# Side-chain substitutions in a nanobody against a bacteriocin immunity protein

The target is a bacteriocin immunity protein from Companilactobacillus.

Target sequence: MKTNQEKVDEMMNQLSTAFSDPEVKKYSELKDLIFKAATELEKNGNVDLVSSRLSKKMTIYYLSHKKEFPRAAVDLFNQISQRRMKYDSTALAAIMLPVVF

Starting nanobody, numbered sequentially: EVQLVESGGGLVQAGGSLRLSCAASGFTFPIELMTWYRQAPGKEREWVAAISSNGRTRYADSVKGRFTISRDNSKNTVYLQMNSLKPEDTAVYYCNVLEDVGYFYDNEYWGQGTQVTVSS

Here is the predicted structure of the unmutated complex.
């Protein structure tokens, strides 16, 4: 099984990949969410909690904005959703179902 | 002190209508999302509809076209207009509010629920 540090490194790589994506760069609020998640993960090392918080914020971002949710954001959401069961309610999954395939 | 006060539930015949209200008060920070859930006996709680602070809405497939969520920002109140009600809509309906407390955090609050019973 992965150590906590291996999980942190994996999530940091996933956040970095999304943050660097050209389509994500067009949307400053989305970039800011990813940056804040990375900052929080460096501070506390709690992969499950940060995944839960980022999932909530990404869902609200998706619901609140006119613009499409770029593929890199969908990929990140799917990656962190595998971790969020520990902290999340079912509402986030239901709202995001039309986007995440 | 945060309070969510739900109202508008009751007994109605199939094909009828009800309007649920959830008045939210006592929040220190902006409300970013208001949501209705429902739970039928013996089933898991399921999402019904959501409305964001800028008025964008989403609906579960099972209620789309029949239910309308709206909000009055001046009163921090969310409404659920339920038309063409079916026995399958029978459930306790819960209001949920997300408060944006800044820097990657939120607080989540639940109402006590209001019973909706749709007879055939």
């Amino acid at each position: 099984m992965k150590t906590n540090q291996e999980k942190v490194d994996e999530m940091m790589n996933q956040l970095s990949t999304a943050f660097s994506d050209p389509e994500v760069k067009k949307y400053s609020e989305l970039k800011d969410l990813i940056f804040k998640a990375a900052t929080e993960l460096e501070k506390n090392g709690n992969v499950d909690l940060v995944s839960s918080r980022l999932s909530k914020k990404m869902t609200i971002y998706y619901l609140s904005h006119k613009k499409e949710f770029p593929r890199a954001a969908v990929d990140l959401f799917n990656q962190i959703s595998q971790r969020r069961m520990k902290y999340d309610s079912t509402a986030l999954a239901a709202i995001m179902l039309p986007v995440v395939f | 002190e945060v309070q969510l006060v739900e109202s508008g539930g009751g007994l109605v015949q199939a094909g009828g209508s009800l309007r649920l209200s959830c008045a939210a008060s006592g929040f220190t920070f902006p409300i970013e999302l208001m949501t209705w859930y429902r739970q039928a006996p013996g089933k898991e709680r399921e999402w019904v509809a959501a409305i964001s602070s800028n008025g964008r809405t989403r609906y579960a497939d099972s209620v789309k076209g029949r239910f309308t969520i709206s909000r009055d920002n001046s009163k921090n109140t969310v409404y659920l207009q339920m038309n063409s009600l079916k026995p399958e809509d029978t459930a306790v309906y819960y209001c949920n509010v997300l408060e944006d407390v800044g820097y990657f955090y939120d607080n989540e609050y639940w109402g006590q629920g209001t019973q909706v019973t749709v007879s055939s």

All structures and binding outcomes here are computed predictions, not measurements.

## R56S + F104L

The nanobody's Arg56, in CDR2, rests on target Leu63 and Ser64, while Phe104, in CDR3, lies against target Ala37, Val50, Arg53 and Leu54. Predicted affinity increases, making this mutant the best design so far. Ser56 hydrogen-bonds to the backbone of target Leu63, and binder Ser52 gains a hydrogen bond to target Ser64. Leu104 settles against target Lys36, Ala37, Arg53 and Lys57. Despite some lost framework contacts, smaller side chains may seat the loops better.

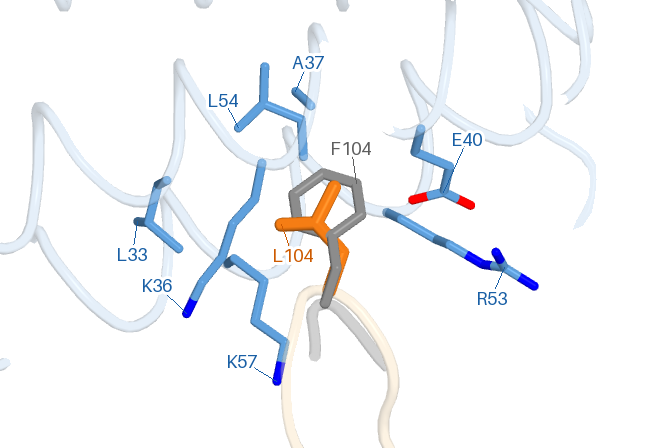
F104L, with the old side chain gray, the new one orange and target residues, including Lys36, Ala37 and Arg53, blue. Each close-up shows one of several predicted models, with close polar atoms joined by dashes; a bond that most other predictions lack is treated as absent in the text.

## Y103D + L104M

In CDR3, Tyr103 only grazes target Lys36, and Leu104 occupies the neighboring patch around Ala37. The mutant is predicted to destabilize the complex severely, and no reliable binding geometry emerges. Aspartate may be costly to bury here, or flexible methionine may fit less snugly than leucine.

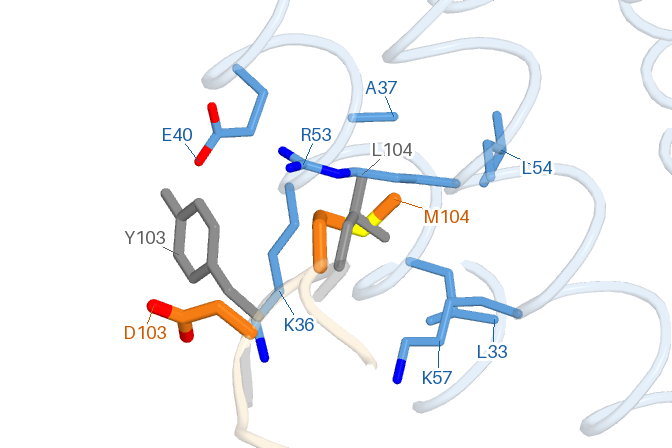
Y103D + L104M near target Lys36, Ala37 and Arg53.

## S52L + S56E

Both CDR2 serines touch target Leu63; Ser52 hydrogen-bonds to target Ser64, and Ser56 to the Leu63 backbone. Predicted affinity decreases sharply, leaving the nanobody's placement uncertain. Both hydroxyls are gone, and the larger replacements may crowd a loop that lies close to the helix.

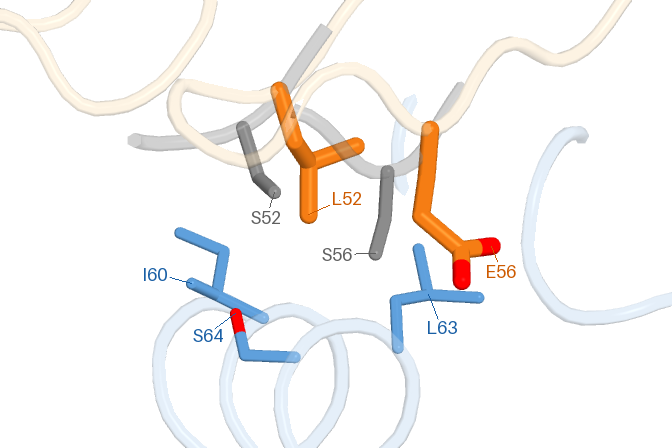
S52L + S56E beside target Ile60, Leu63 and Ser64.

## Y103I + D106Y

Binder Tyr103 has only its glancing contact with target Lys36, whereas Asp106, also in CDR3, forms salt bridges with target Lys56 and Lys57. The pair is predicted to stabilize the complex, and both substitutions are carried forward. Ile103 meets target Leu33 and Lys36, Tyr106 lies along target Arg53, Lys56 and Lys57, and the backbone of binder Gly102 gains a hydrogen bond to Lys57. Lysine and arginine have long hydrocarbon stems, and covering these may be worth more than exposed salt bridges.

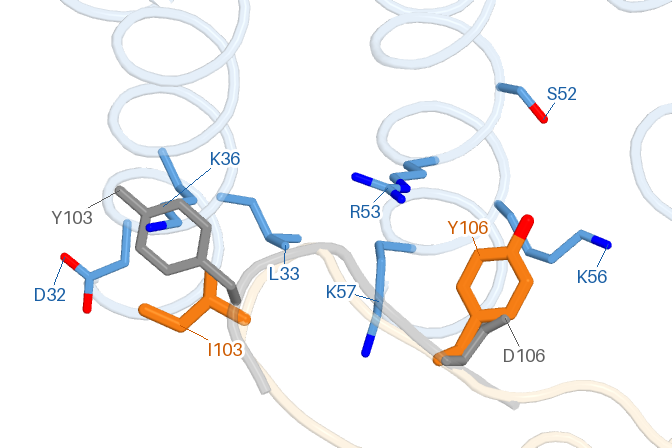
Y103I + D106Y among target Leu33, Lys36, Arg53, Lys56 and Lys57.

## R58V + D100Y

Arg58, in CDR2, contacts target Leu63, Ile95 and Pro98 and hydrogen-bonds to the backbone of Ala94 and Ile95. In CDR3, Asp100 pairs with target Lys57. A large decrease in predicted affinity follows, with no dependable model of the complex. Valine probably lacks the reach for this site, and tyrosine cannot supply Asp100's charge.

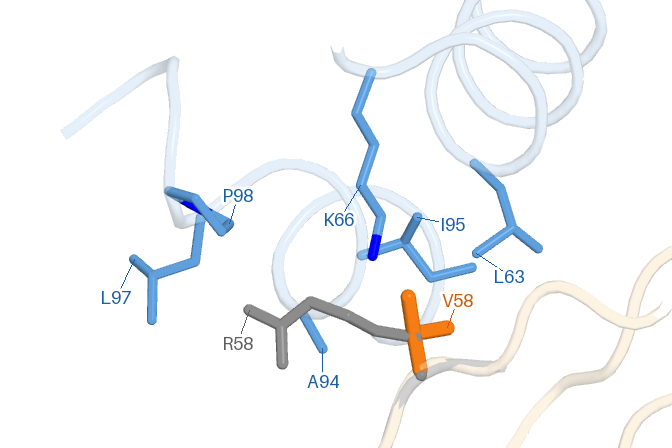
R58V, overlaid on the earlier design's pose, near target Leu63, Ala94, Ile95 and Pro98.

## D100E + L104G

Binder Asp100 forms a salt bridge with target Lys57, and Leu104 now nestles among target Lys36, Ala37, Glu40, Arg53 and Leu54. These substitutions are predicted to destabilize the complex greatly, and the binding mode is unresolved. Glycine would empty the leucine's site and loosen the loop, while glutamate keeps the charge but may misplace it.

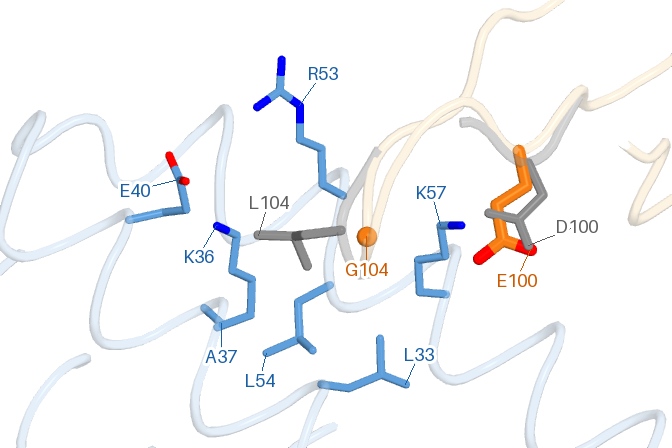
D100E + L104G, superimposed on the earlier pose, with target Ala37, Arg53, Leu54 and Lys57.

## L33A + Y106R

The nanobody's Leu33, in CDR1, touches target Ile60, and Tyr106 covers target Arg53, Lys56 and Lys57. Predicted affinity decreases steeply, and the mutant finds no convincing orientation. Arginine would bring positive charge into an already positive cluster, and alanine would offer Ile60 less hydrophobic surface.

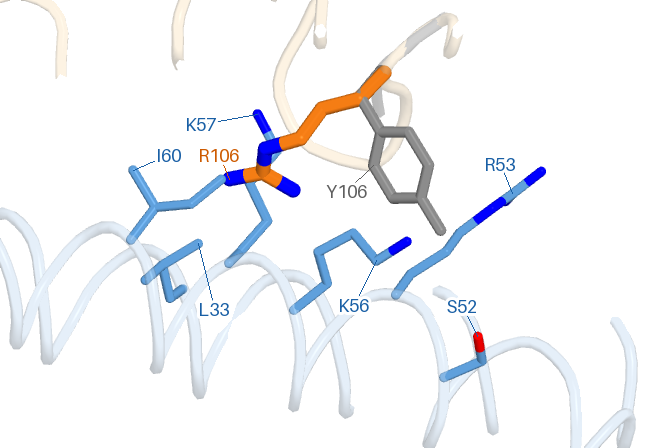
Y106R, placed on the earlier pose, facing target Arg53, Lys56 and Lys57.

## G102Q + L104A

Binder Gly102 hydrogen-bonds through its backbone to target Lys57, and Leu104 fills the site between target Ala37 and Arg53. The complex is predicted to be strongly destabilized, and no arrangement can be trusted. Alanine probably leaves a gap, and glutamine may restrict a turn that glycine makes easily.

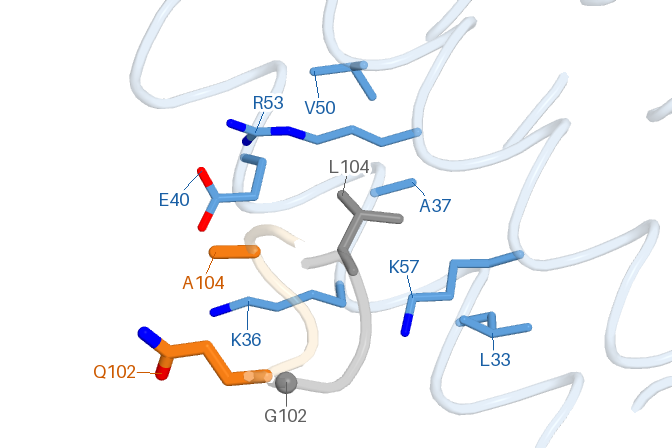
G102Q + L104A, overlaid on the earlier pose, near target Lys36, Ala37, Arg53 and Lys57.

## E32F + S52I

Glu32, in CDR1, pairs with target Lys57 and leans on Ile60; binder Ser52 contacts target Leu63 and Ser64. Here predicted affinity decreases greatly, without a well-defined complex. Both replacements trade a polar partner for hydrophobic bulk, presumably sacrificing a salt bridge and a hydrogen bond.

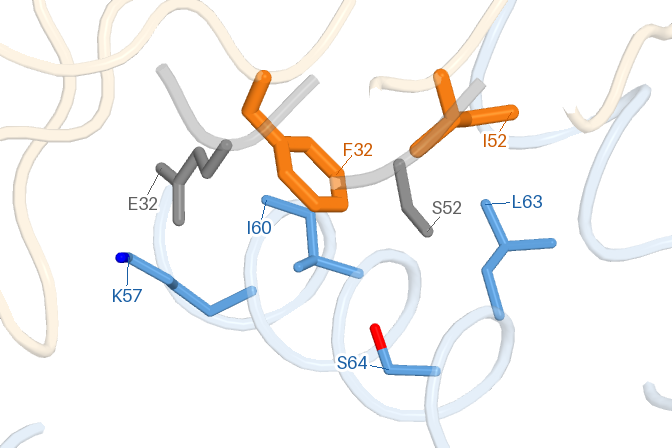
E32F + S52I along target Lys57, Ile60, Leu63 and Ser64.

## D100N + Y105R

Binder Asp100 pairs with target Lys57. Tyr105, in CDR3, lies on target Arg53 and hydrogen-bonds to Glu40 and, through its backbone, to Lys57. The mutant is predicted to destabilize the complex heavily, and its position on the target is unclear. Removing an acid and adding a base probably makes CDR3 too positive for this lysine- and arginine-rich face.

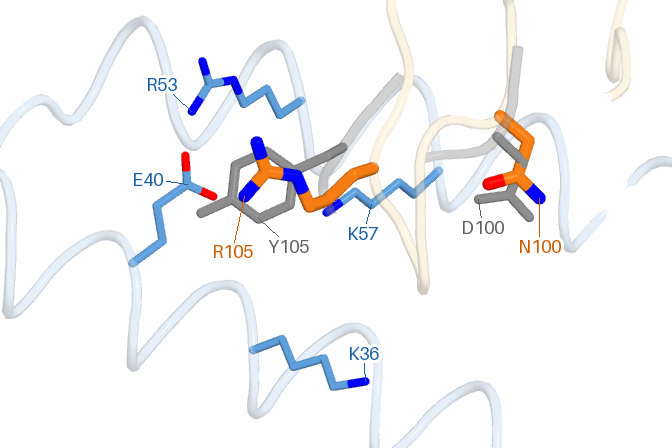
D100N + Y105R near target Glu40, Arg53 and Lys57.

## L33D + S52E

Binder Leu33 rests on target Ile60, and binder Ser52 sits against target Leu63 and Ser64. Predicted affinity decreases drastically, with no credible docking. Although the target has many basic residues, these acids would face an uncharged, largely hydrophobic stretch, likely shedding water without gaining a partner.

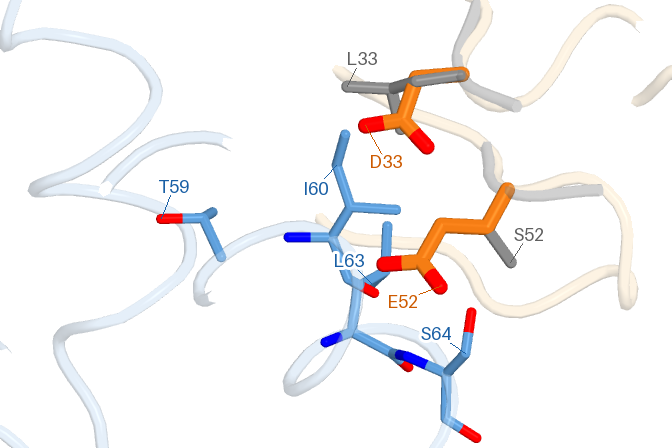
L33D + S52E, superimposed on the earlier pose, beside target Ile60, Leu63 and Ser64.

## E32S + G102D

Both binder residues engage target Lys57, Glu32 by a salt bridge and Gly102 through its backbone; Glu32 also touches Ile60. Together the substitutions are predicted to destabilize the complex. Ser32 keeps the Ile60 contact but loses the salt bridge, and Asp102 preserves the backbone bond without forming a new ion pair. Binder Ile103 gains contacts with target Asp32 and Lys57, apparently too little to compensate.

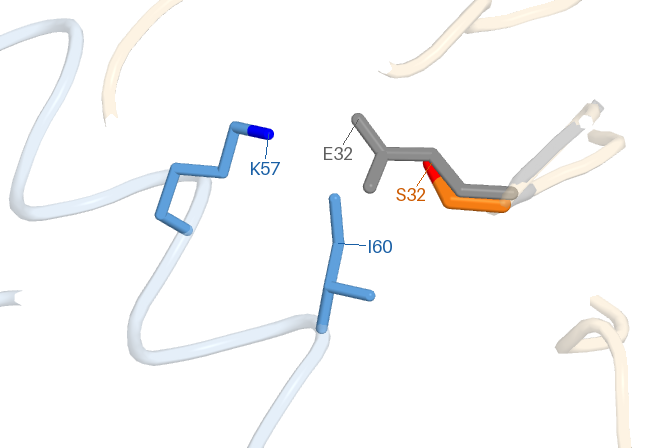
E32S beside target Lys57 and Ile60.

## N54I + L104R

Asn54, in CDR2, touches target Ser64 and hydrogen-bonds to its backbone, while binder Leu104 sits by target Ala37 and Leu54. The result is a large decrease in predicted affinity and an indeterminate binding mode. Isoleucine's side chain cannot hydrogen-bond, and arginine would press a positive charge between target Lys36 and Arg53.

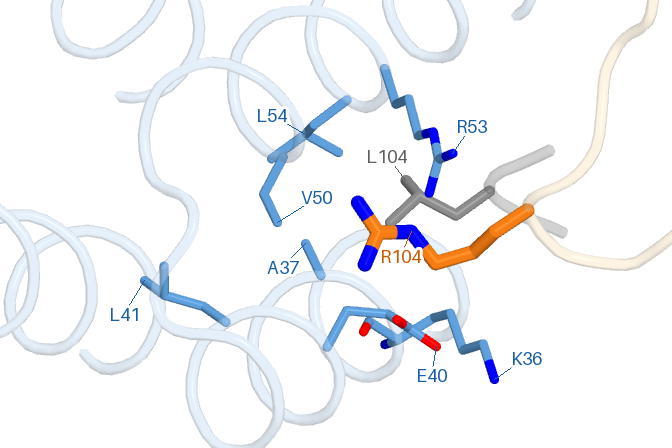
L104R, placed on the earlier pose, among target Lys36, Ala37, Glu40, Arg53 and Leu54.

## S56R + L104Y

Binder Ser56 hydrogen-bonds to the backbone of target Leu63, and Leu104 is seated around target Ala37. Predicted affinity decreases. Arg56 keeps the hydrogen bond but approaches the like charge of target Lys66. Tyr104 reaches target Leu33 and Val50, yet binder Glu32 loses its salt bridge and binder Ser52 its hydrogen bond. The extra bulk may shift the nanobody, mirroring the earlier predicted gain when both positions became smaller.

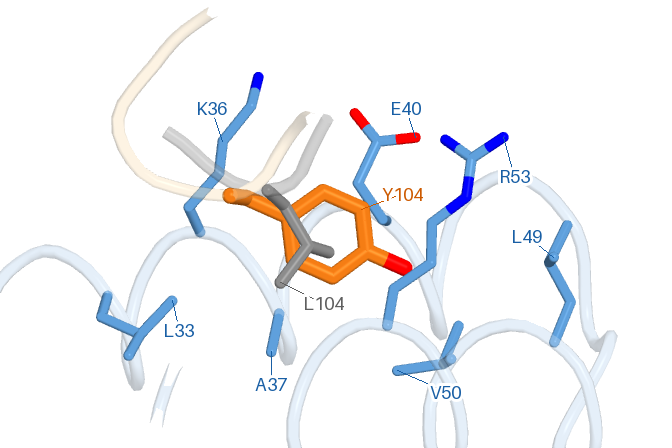
L104Y among target Leu33, Lys36, Ala37, Glu40, Val50 and Arg53.

## E32W + L98S

Binder Glu32 contacts target Lys57 and Ile60, and Leu98, at the base of CDR3, touches target Lys56. This pair is predicted to destabilize the complex profoundly, leaving no trustworthy structure. Tryptophan cannot replace the salt bridge, and serine may withdraw hydrophobic support from the loop.

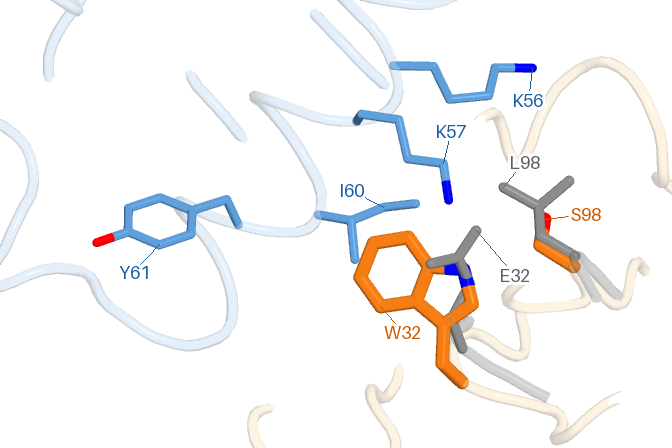
E32W + L98S, overlaid on the earlier pose, near target Lys56, Lys57 and Ile60.

## R58E + Y105F

Binder Arg58 contacts target Leu63, Ile95 and Pro98 and hydrogen-bonds to the backbone of Ala94 and Ile95. Tyr105 lies on target Arg53 and hydrogen-bonds to Glu40. Predicted affinity increases, and the mutant becomes the best design so far. Glu58 forms a salt bridge with target Lys66 while touching Leu63, Ala93 and Leu97. Phe105 rests against target Lys36, Glu40 and Arg53 and retains the backbone bond to Lys57, although binder Ser52 loses its bond to Ser64. The charge reversal plausibly suits Lys66, and the tyrosine hydroxyl seems dispensable, but their separate contributions are unknown.

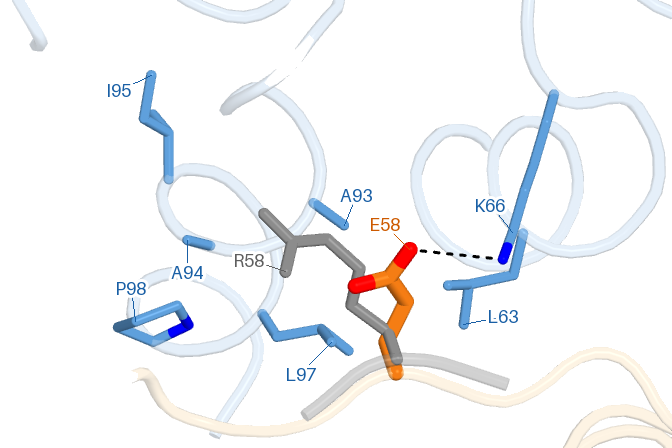
R58E near target Leu63, Lys66, Ala93 and Leu97.

## G102D + Y106E

The backbone of binder Gly102 bonds to target Lys57, and Tyr106 spans target Arg53, Lys56 and Lys57. The complex is predicted to be greatly destabilized. Asp102 keeps the backbone bond and Glu106 pairs with Lys56, but position 106 no longer covers Arg53 or Lys57. Binder Leu104 and Phe105 both lose target Glu40, and Phe105 also loses Lys36. An ion pair seems a poor substitute for the ring, though Asp102 may share the responsibility.

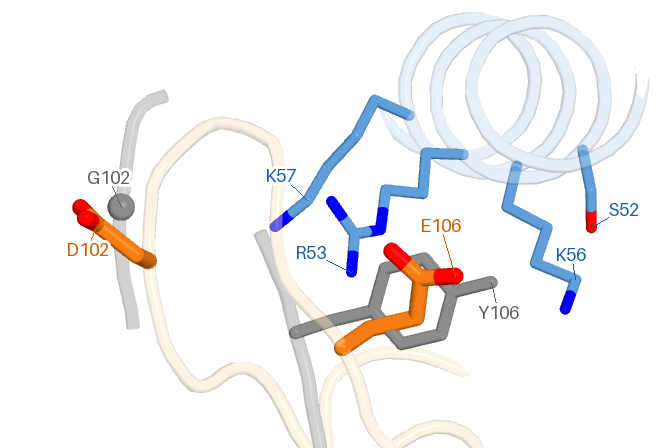
G102D + Y106E beside target Arg53, Lys56 and Lys57.

## The best design overall

The best design combines R56S + R58E + Y103I + F104L + Y105F + D106Y. Its predicted affinity is far greater than that of the starting nanobody, and its modelled interface is moderately confident.

Final sequence: EVQLVESGGGLVQAGGSLRLSCAASGFTFPIELMTWYRQAPGKEREWVAAISSNGSTEYADSVKGRFTISRDNSKNTVYLQMNSLKPEDTAVYYCNVLEDVGILFYNEYWGQGTQVTVSS

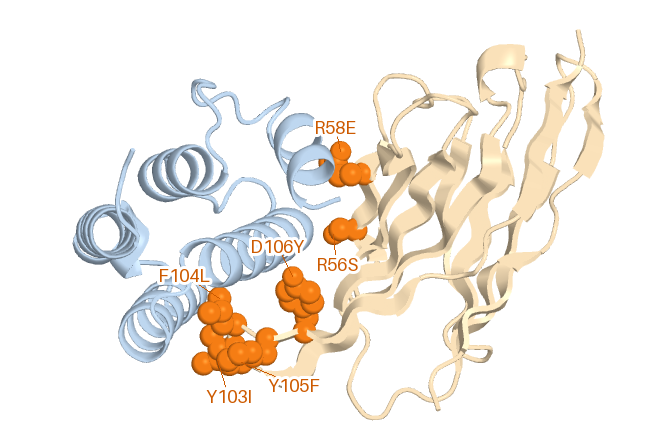
The final complex, with the target pale blue, the nanobody pale orange and side chains that differ from the start as orange spheres.

## What the target wants from a binder

Because substitutions came in pairs, each positional preference is an inference. The predictions favor a hydrophobic CDR3 segment covering the target's helices around Leu33, Lys36, Ala37, Arg53 and Leu54 and extending to Lys56 and Lys57. That means isoleucine at binder position 103, medium-sized, branched leucine at 104, and aromatic rings at 105 and 106.

They also favor acids where a target lysine is suitably placed: Glu32 and Asp100 for Lys57, Glu58 for Lys66, and Glu108 for Lys56 in the final model. Small polar residues at binder positions 52, 54 and 56 suit target Leu63 and Ser64, and glycine suits 102. Binder Leu33 covers target Ile60, while framework Trp47 and Tyr37 meet target Leu97, Pro98 and Phe101.

The predictions argue against arginine at binder positions 104 to 106, against shrinking or enlarging Leu104, against bulk at 52, and against replacing Glu32 or Asp100. Nor do they reward acids indiscriminately: near target Ile60, or in place of the ring at 106, hydrophobic contact appears to matter more than charge.